The target is holo-[acyl-carrier-protein] synthase from Coriobacteriia.

Target sequence: MARAGIGVDMLEIARMRRAMERHPSILRRTFTEEECAYCETTARPAEHYAARFAAREAVLKALGTGFSDGIGMKDVSVGRGDDGRPRVVLMRRAAELAQAQGVQEVVLSLSHTREVAVANAVAVTQDVRPQVDDVPDPAREMQASFREARSVIDELERLQDGIMDILDSDTPSQEQTASAPASGDAMGE

Starting minibinder: SPYEEAYKIAEEALNSGDPDVEVYLEYILEIVQKFGFPQEVIDYYKEDIKVYKELKEEDPDGYKRMSKFGKQDAKDFLKEYKEKLKKLLSQ

The two are predicted to dock like this:
């Protein structure tokens, strides 16, 4: 039996435009590389960014207000399906909550006026069955524990490297700087 | 030990009573400065704090919409870092 959660949100496009102009770094802090790459190919990136920010809120509302706790900035994002339509991408805590609730799909609709971006999201649930694929393998558990203990310093270093990778990908190269909206399928870095 | 100091800072941040996002980021900045992270990381968090403080004054509603997510990101960093330090310190 399917059950639907519904969420709607909107954001003034001028507000997004001002934030982008005042604080250029806000884009890499708020949106995934894939989102930025797409938005920067459009004629009016601020409209598409505003819609994607509103989509985050709409999706969380569709999953329920209790799910907003524990959700990071990029845990909900907008990808593109094979047909070019916007597609909800759930990561980390958002994916876990959706799975625990039995959400099969979140359907997304994005639209805008000249002034306001609007997002509508529908979370579709169907028959929910417990996941049983997480049965521990004792040998893997022991090996994983040893690797965690031995590699904590390496993981701290990887955390530092991950932050550096984010910083490098947010620093535009002269070849791939987020360009004027008329840049077609040129994808950002 | 610097690991014990970093652990205590992260623990203090997580027990601070749910302050605004910039307070969590200031704890993270203290950690990255004391733990010897590259200057680029330090500058990243300095800029993050600046953006939130300015947005709070310039666009309070925008600040509110962004800061709830940014706060969770900061808390997740502190939790993960604290957990990894705890494992290191228990060895």

All structures and outcomes here are computed predictions, and none has been checked by experiment.

## Step 1: E47F

Binder E47, on helix 3, hydrogen-bonds to target S25 and rests against target R29. Does binding get worse or better with E47F?

Much worse, the prediction says. The variant cannot be placed reliably on the target, perhaps because phenylalanine is bulky and cannot keep the hydrogen bond. The starting design remains the parent, the best design so far and the base for further substitutions.

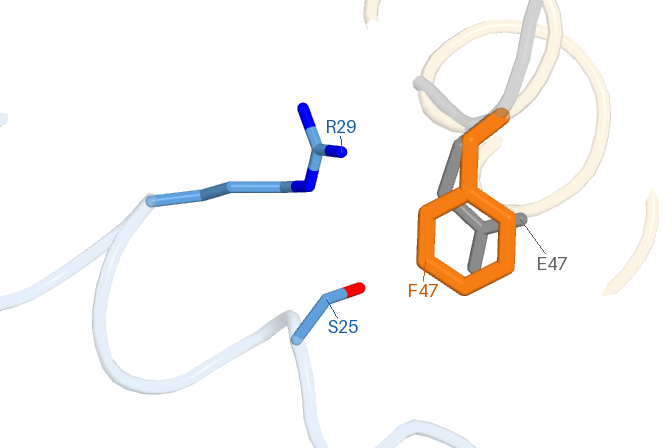
E47F laid onto the parent's pose, with the old side chain in gray, the new one in orange, and target S25 and R29 in blue. These views use one predicted model apiece and draw its polar contacts as dashes; the description keeps to bonds found in a majority of the models.

## Step 2: D76R

Binder D76, on helix 4, forms a salt bridge with target R92. How does D76R alter the way the binder recognises the target?

Predicted recognition improves greatly. R76 forms a salt bridge with target D75 and hydrogen-bonds to the backbone of target G70. These gains seem to outweigh the cost of lying against the similarly charged R92. D76R is carried forward.

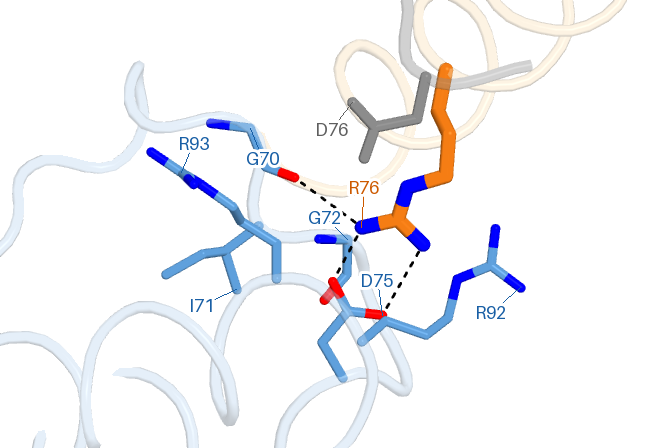
D76R with target G70, D75 and R92.

## Step 3: D59S and R65G

Binder D59, in a loop, pairs with target R15. Binder R65, on helix 4, forms a salt bridge with target D9, hydrogen-bonds to the backbone of target M10 and touches target F53. Do D59S and R65G together weaken binding?

Yes, predicted binding falls sharply, and no dependable arrangement emerges. Both salt bridges are removed and glycine may loosen the helix, but the effects cannot be separated. The parent stays.

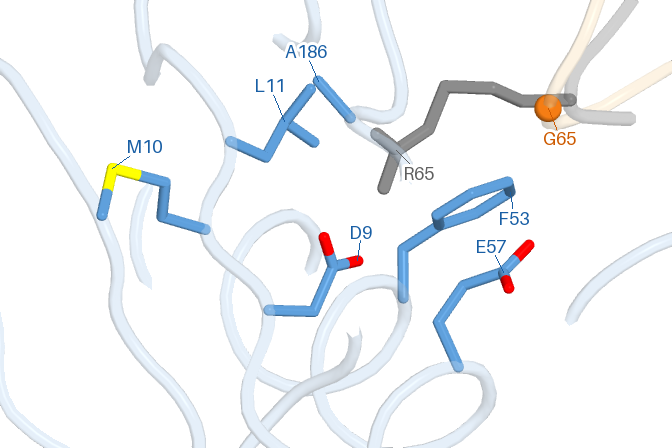
R65G with target D9, M10, F53 and E57.

## Step 4: V51I

Binder V51, on helix 3, touches target H23. Is binding worse or better with V51I?

Better, as modelled. I51 keeps that contact and also reaches target I26 and R29, although binder D48 no longer rests against R29. The extra carbon probably fills space that valine leaves open. V51I joins the parent.

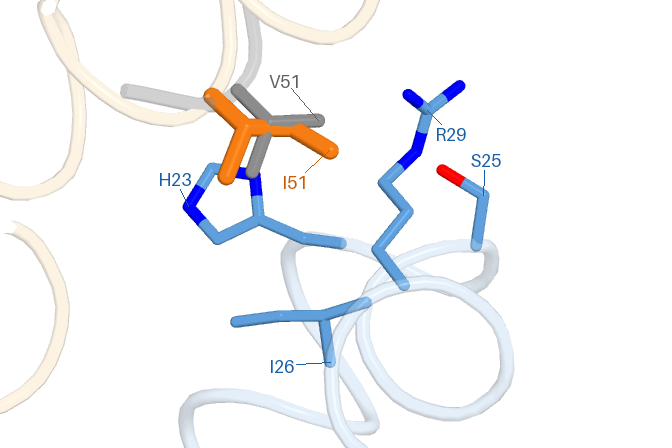
V51I with target H23, I26 and R29.

## Step 5: F35L and D61E

Binder F35, on helix 2, has no lasting target contact, while D61, on helix 4, only grazes target R15. How do F35L and D61E alter recognition?

Recognition is predicted to improve. L35 stays out of the interface, and E61 forms a salt bridge with R15. Glutamate's longer reach is a plausible reason, but neither substitution is tried alone. Both are carried forward.

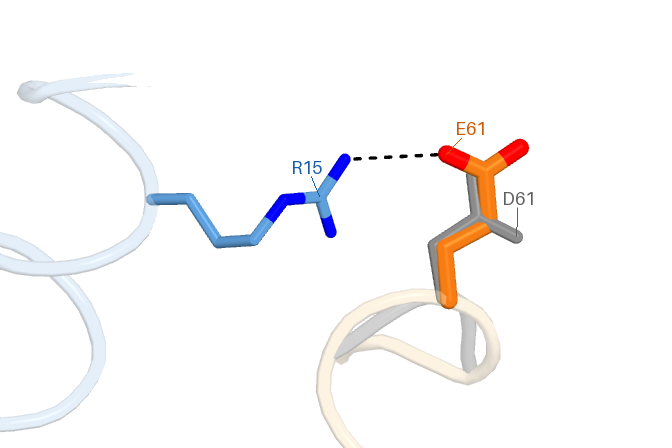
D61E beside target R15, with the old binder laid onto the new pose.

## Step 6: K87S

Binder K87, near the end of helix 4, makes no consistent contact with the target. Does K87S weaken binding?

No, predicted binding looks about the same. The binder shifts on the target, but S87 finds no partner either, which suggests that this side chain contributes little. The parent is retained.

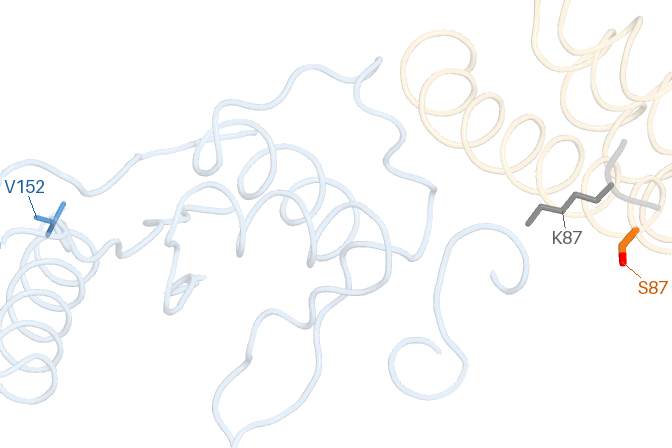
K87S with target V152.

## Step 7: E58Q

Binder E58, on helix 3, forms a salt bridge with target R22 and a hydrogen bond with target H23. Does binding get worse or better with E58Q?

Worse, by prediction. The binder shifts, and Q58 only brushes those residues. Glutamine is close to glutamate in size, so the lost negative charge is the likely cause. The parent keeps E58.

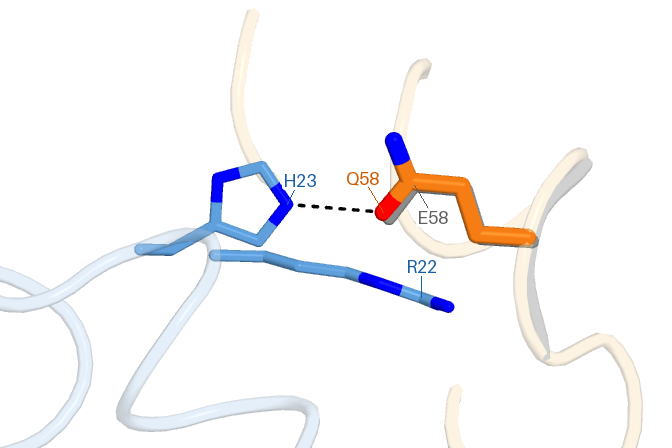
E58Q beside target R22 and H23, with the old binder laid onto the new pose.

## Step 8: Q72R and L88M

On binder helix 4, Q72 lies against target G70 and I71 and hydrogen-bonds to the G70 backbone, while L88 has no regular target partner. How do Q72R and L88M alter recognition?

Modelled recognition worsens greatly. R72 bonds to the backbone of target S68 instead, binder R65 loses a salt bridge with target E57, and M88 remains unengaged. Arginine may disturb the fit along this target loop, though a cost from L88M cannot be excluded. Neither is kept.

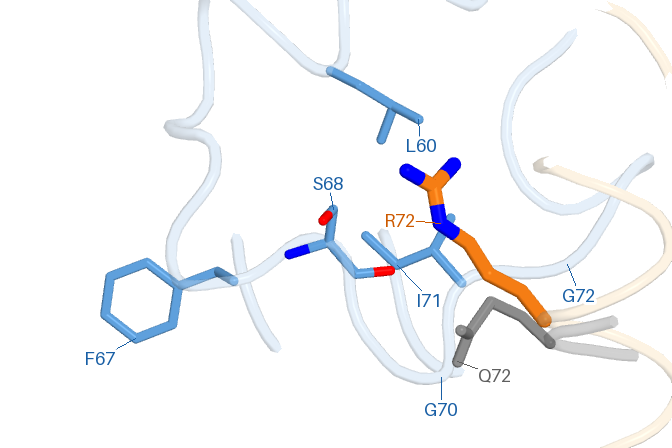
Q72R with target S68, G70 and I71.

## Step 9: D73R

Binder D73, on helix 4, touches target G72 and hydrogen-bonds to the backbone of target M73, but sits near the negative charge of target D75. Does D73R weaken binding?

Yes, it is predicted to do so severely, leaving the binder's placement uncertain. Arginine might complement D75, but its side chain cannot accept a hydrogen bond from a backbone NH as aspartate can. That bond and the compact fit probably matter more. D73 stays.

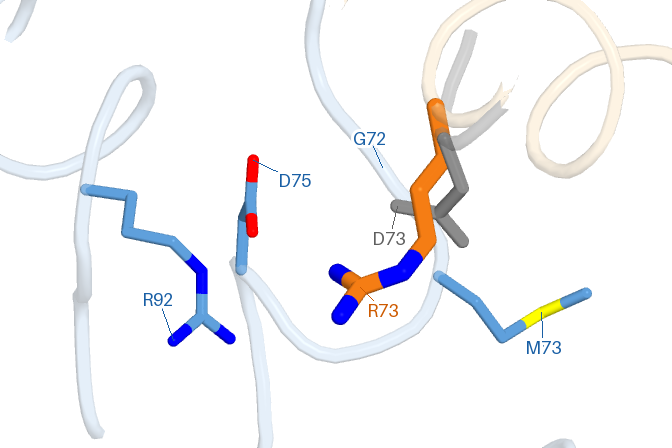
D73R laid onto the parent's pose, with target G72, M73 and D75.

## Step 10: M66E

Binder M66, on helix 4, nestles among target I26, F53 and M73. Is binding worse or better with M66E?

Far worse, in the computed result, with no trustworthy bound structure. Glutamate would have to shed water to enter this hydrophobic patch, and that cost probably explains the loss. The parent keeps M66.

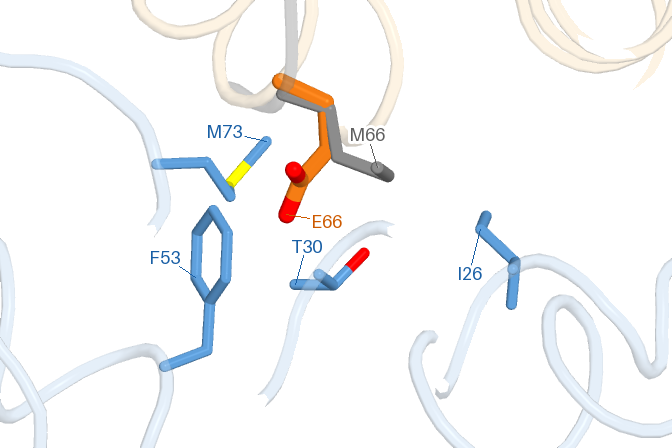
M66E laid onto the parent's pose, with target I26, T30, F53 and M73.

## Step 11: Y44V

Binder Y44, on helix 3, lies against target R29 and hydrogen-bonds to it through the binder's backbone. How does Y44V alter recognition?

Predicted recognition worsens. V44 touches target I163 and L167 instead, and binder E47 and I51 also stop resting against R29. The tyrosine ring may hold that arginine where its neighbours can reach it. The substitution is dropped.

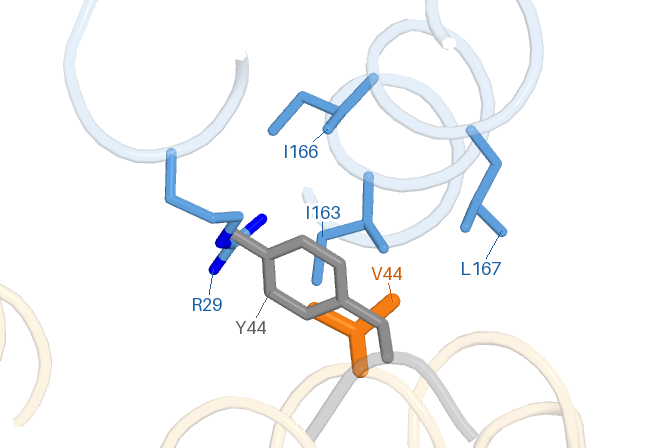
Y44V with target R29, I163 and L167.

## Step 12: K84F

Binder K84, on helix 4, has no persistent contact with the target. Does K84F weaken binding?

Yes, modelled binding is much weaker. The binder shifts, yet F84 gains no stable partner, so the contacts do not explain the loss. The parent is unchanged.

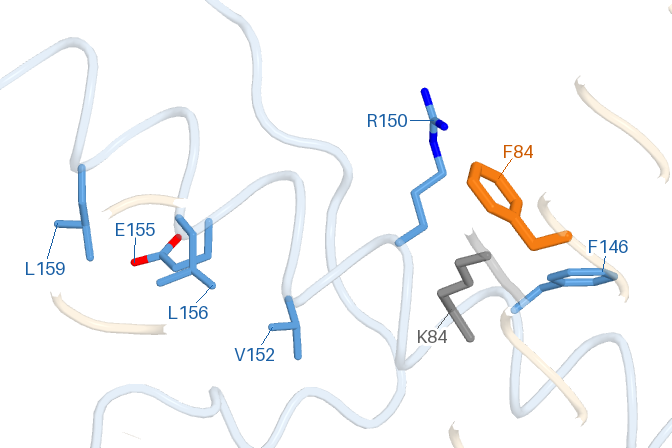
K84F with target F146, V152, L156 and L159.

## Step 13: V41Y and R76K

Binder V41, on helix 3, has no settled target contact, while R76 pairs with target D75 near target R92. Does binding get worse or better with V41Y and R76K?

Much worse, according to the prediction, and the bound arrangement is unclear. Lysine keeps the charge but may lack the reach and hydrogen-bonding geometry of arginine. The bulky tyrosine could equally be responsible. Neither is adopted.

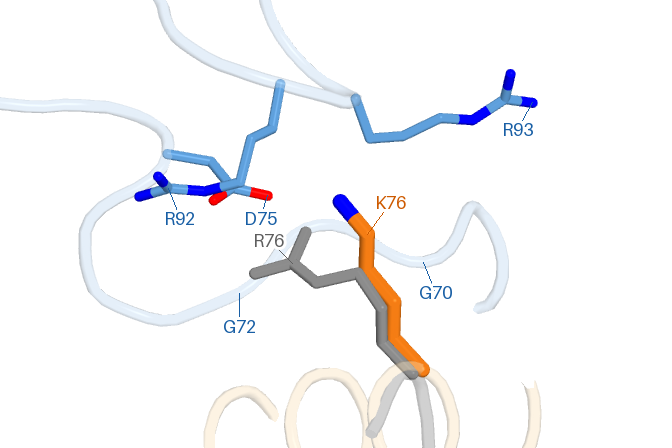
R76K laid onto the parent's pose, with target G70, D75 and R92.

## Step 14: G62L

Binder G62, on helix 4, makes only glancing contact with target R15. How does G62L alter recognition?

Computed recognition improves. L62 settles against R15, binder M66 gains contact with target T30, and binder D48 again rests against target R29. Leucine probably fills a gap and may also steady the helix. G62L is carried forward.

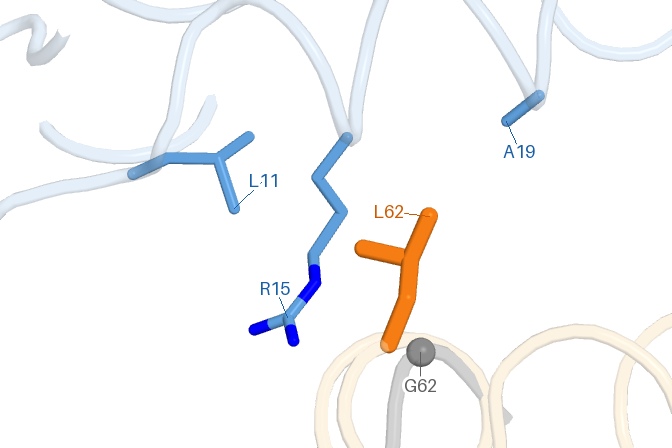
G62L with target L11, R15 and A19.

## Step 15: Y3M and L88K

Neither binder Y3, on helix 1, nor L88, on helix 4, touches the target consistently. Do Y3M and L88K weaken binding?

No, binding looks essentially unaffected in the prediction. Binder Q72 loses its hydrogen bond to target G70, but both new side chains stay outside the interface, which may be why the pair is tolerated. The parent stays.

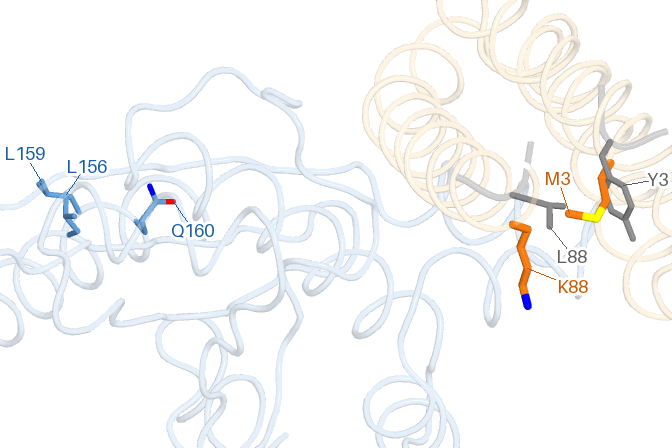
L88K and Y3M with target L156, L159 and Q160.

## Step 16: E54D

Binder E54, on helix 3, leans on target H23. Is binding worse or better with E54D?

Most likely neither, as predicted binding is about the same. The binder shifts and D54 still touches H23, so the shorter acid appears sufficient. The parent keeps E54.

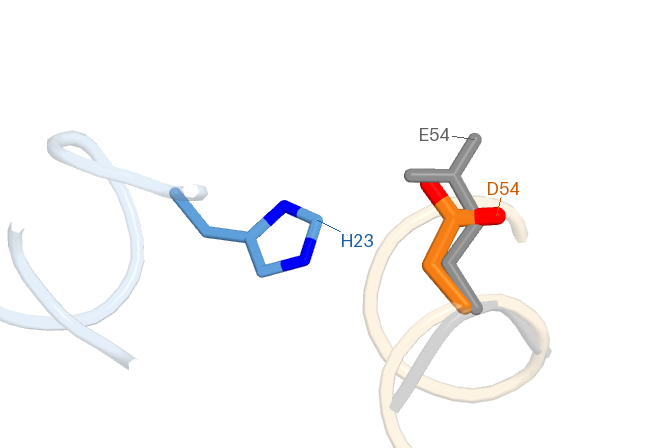
E54D beside target H23, with the old binder laid onto the new pose.

## What this target wants from a binder

The best design carries F35L, V51I, D61E, G62L and D76R. Its interface is modelled with confidence, and it is predicted to bind far better than the start.

Its sequence: SPYEEAYKIAEEALNSGDPDVEVYLEYILEIVQKLGFPQEVIDYYKEDIKIYKELKEEDPELYKRMSKFGKQDAKRFLKEYKEKLKKLLSQ

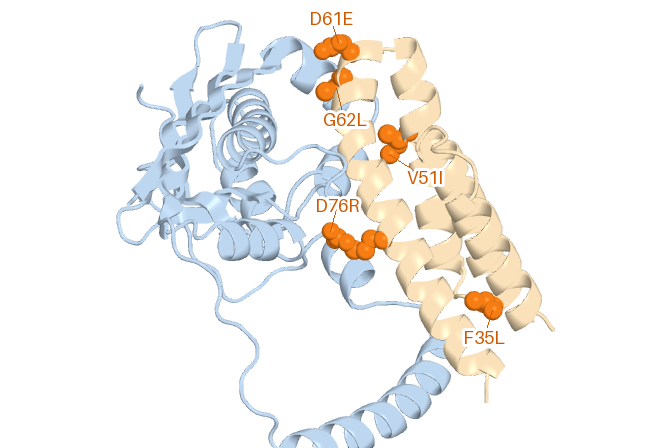
The whole final complex, with the target in pale blue, the binder in pale orange and the side chains that differ from the start as orange spheres.

Binder helices 3 and 4 carry the interface. On helix 3, the predictions favor tyrosine at 44 and glutamate at 47 beside target R29, isoleucine at 51 reaching target I26, and a negative charge at 58 facing target R22. Either acid serves at 54.

On helix 4, they favor leucine at 62 against target R15 and a hydrophobic side chain at 66 among target I26, F53 and M73. Binder F69 shares that patch but is never varied. Aspartate at 73 suits the backbone of target M73, while arginine at 76 reaches target D75 and the backbone of target G70. Binder D59, E61, R65 and Q72 also look worth keeping, although their evidence comes only from paired substitutions.

The predictions argue against putting a charge into the hydrophobic patch, neutralising binder E58, reversing the charge at 73, shrinking 44 to valine, or placing phenylalanine at 47 or 84. They favor choosing charge position by position, since the same swap of aspartate for arginine helps greatly at binder position 76 and harms greatly at 73, just one helical turn away.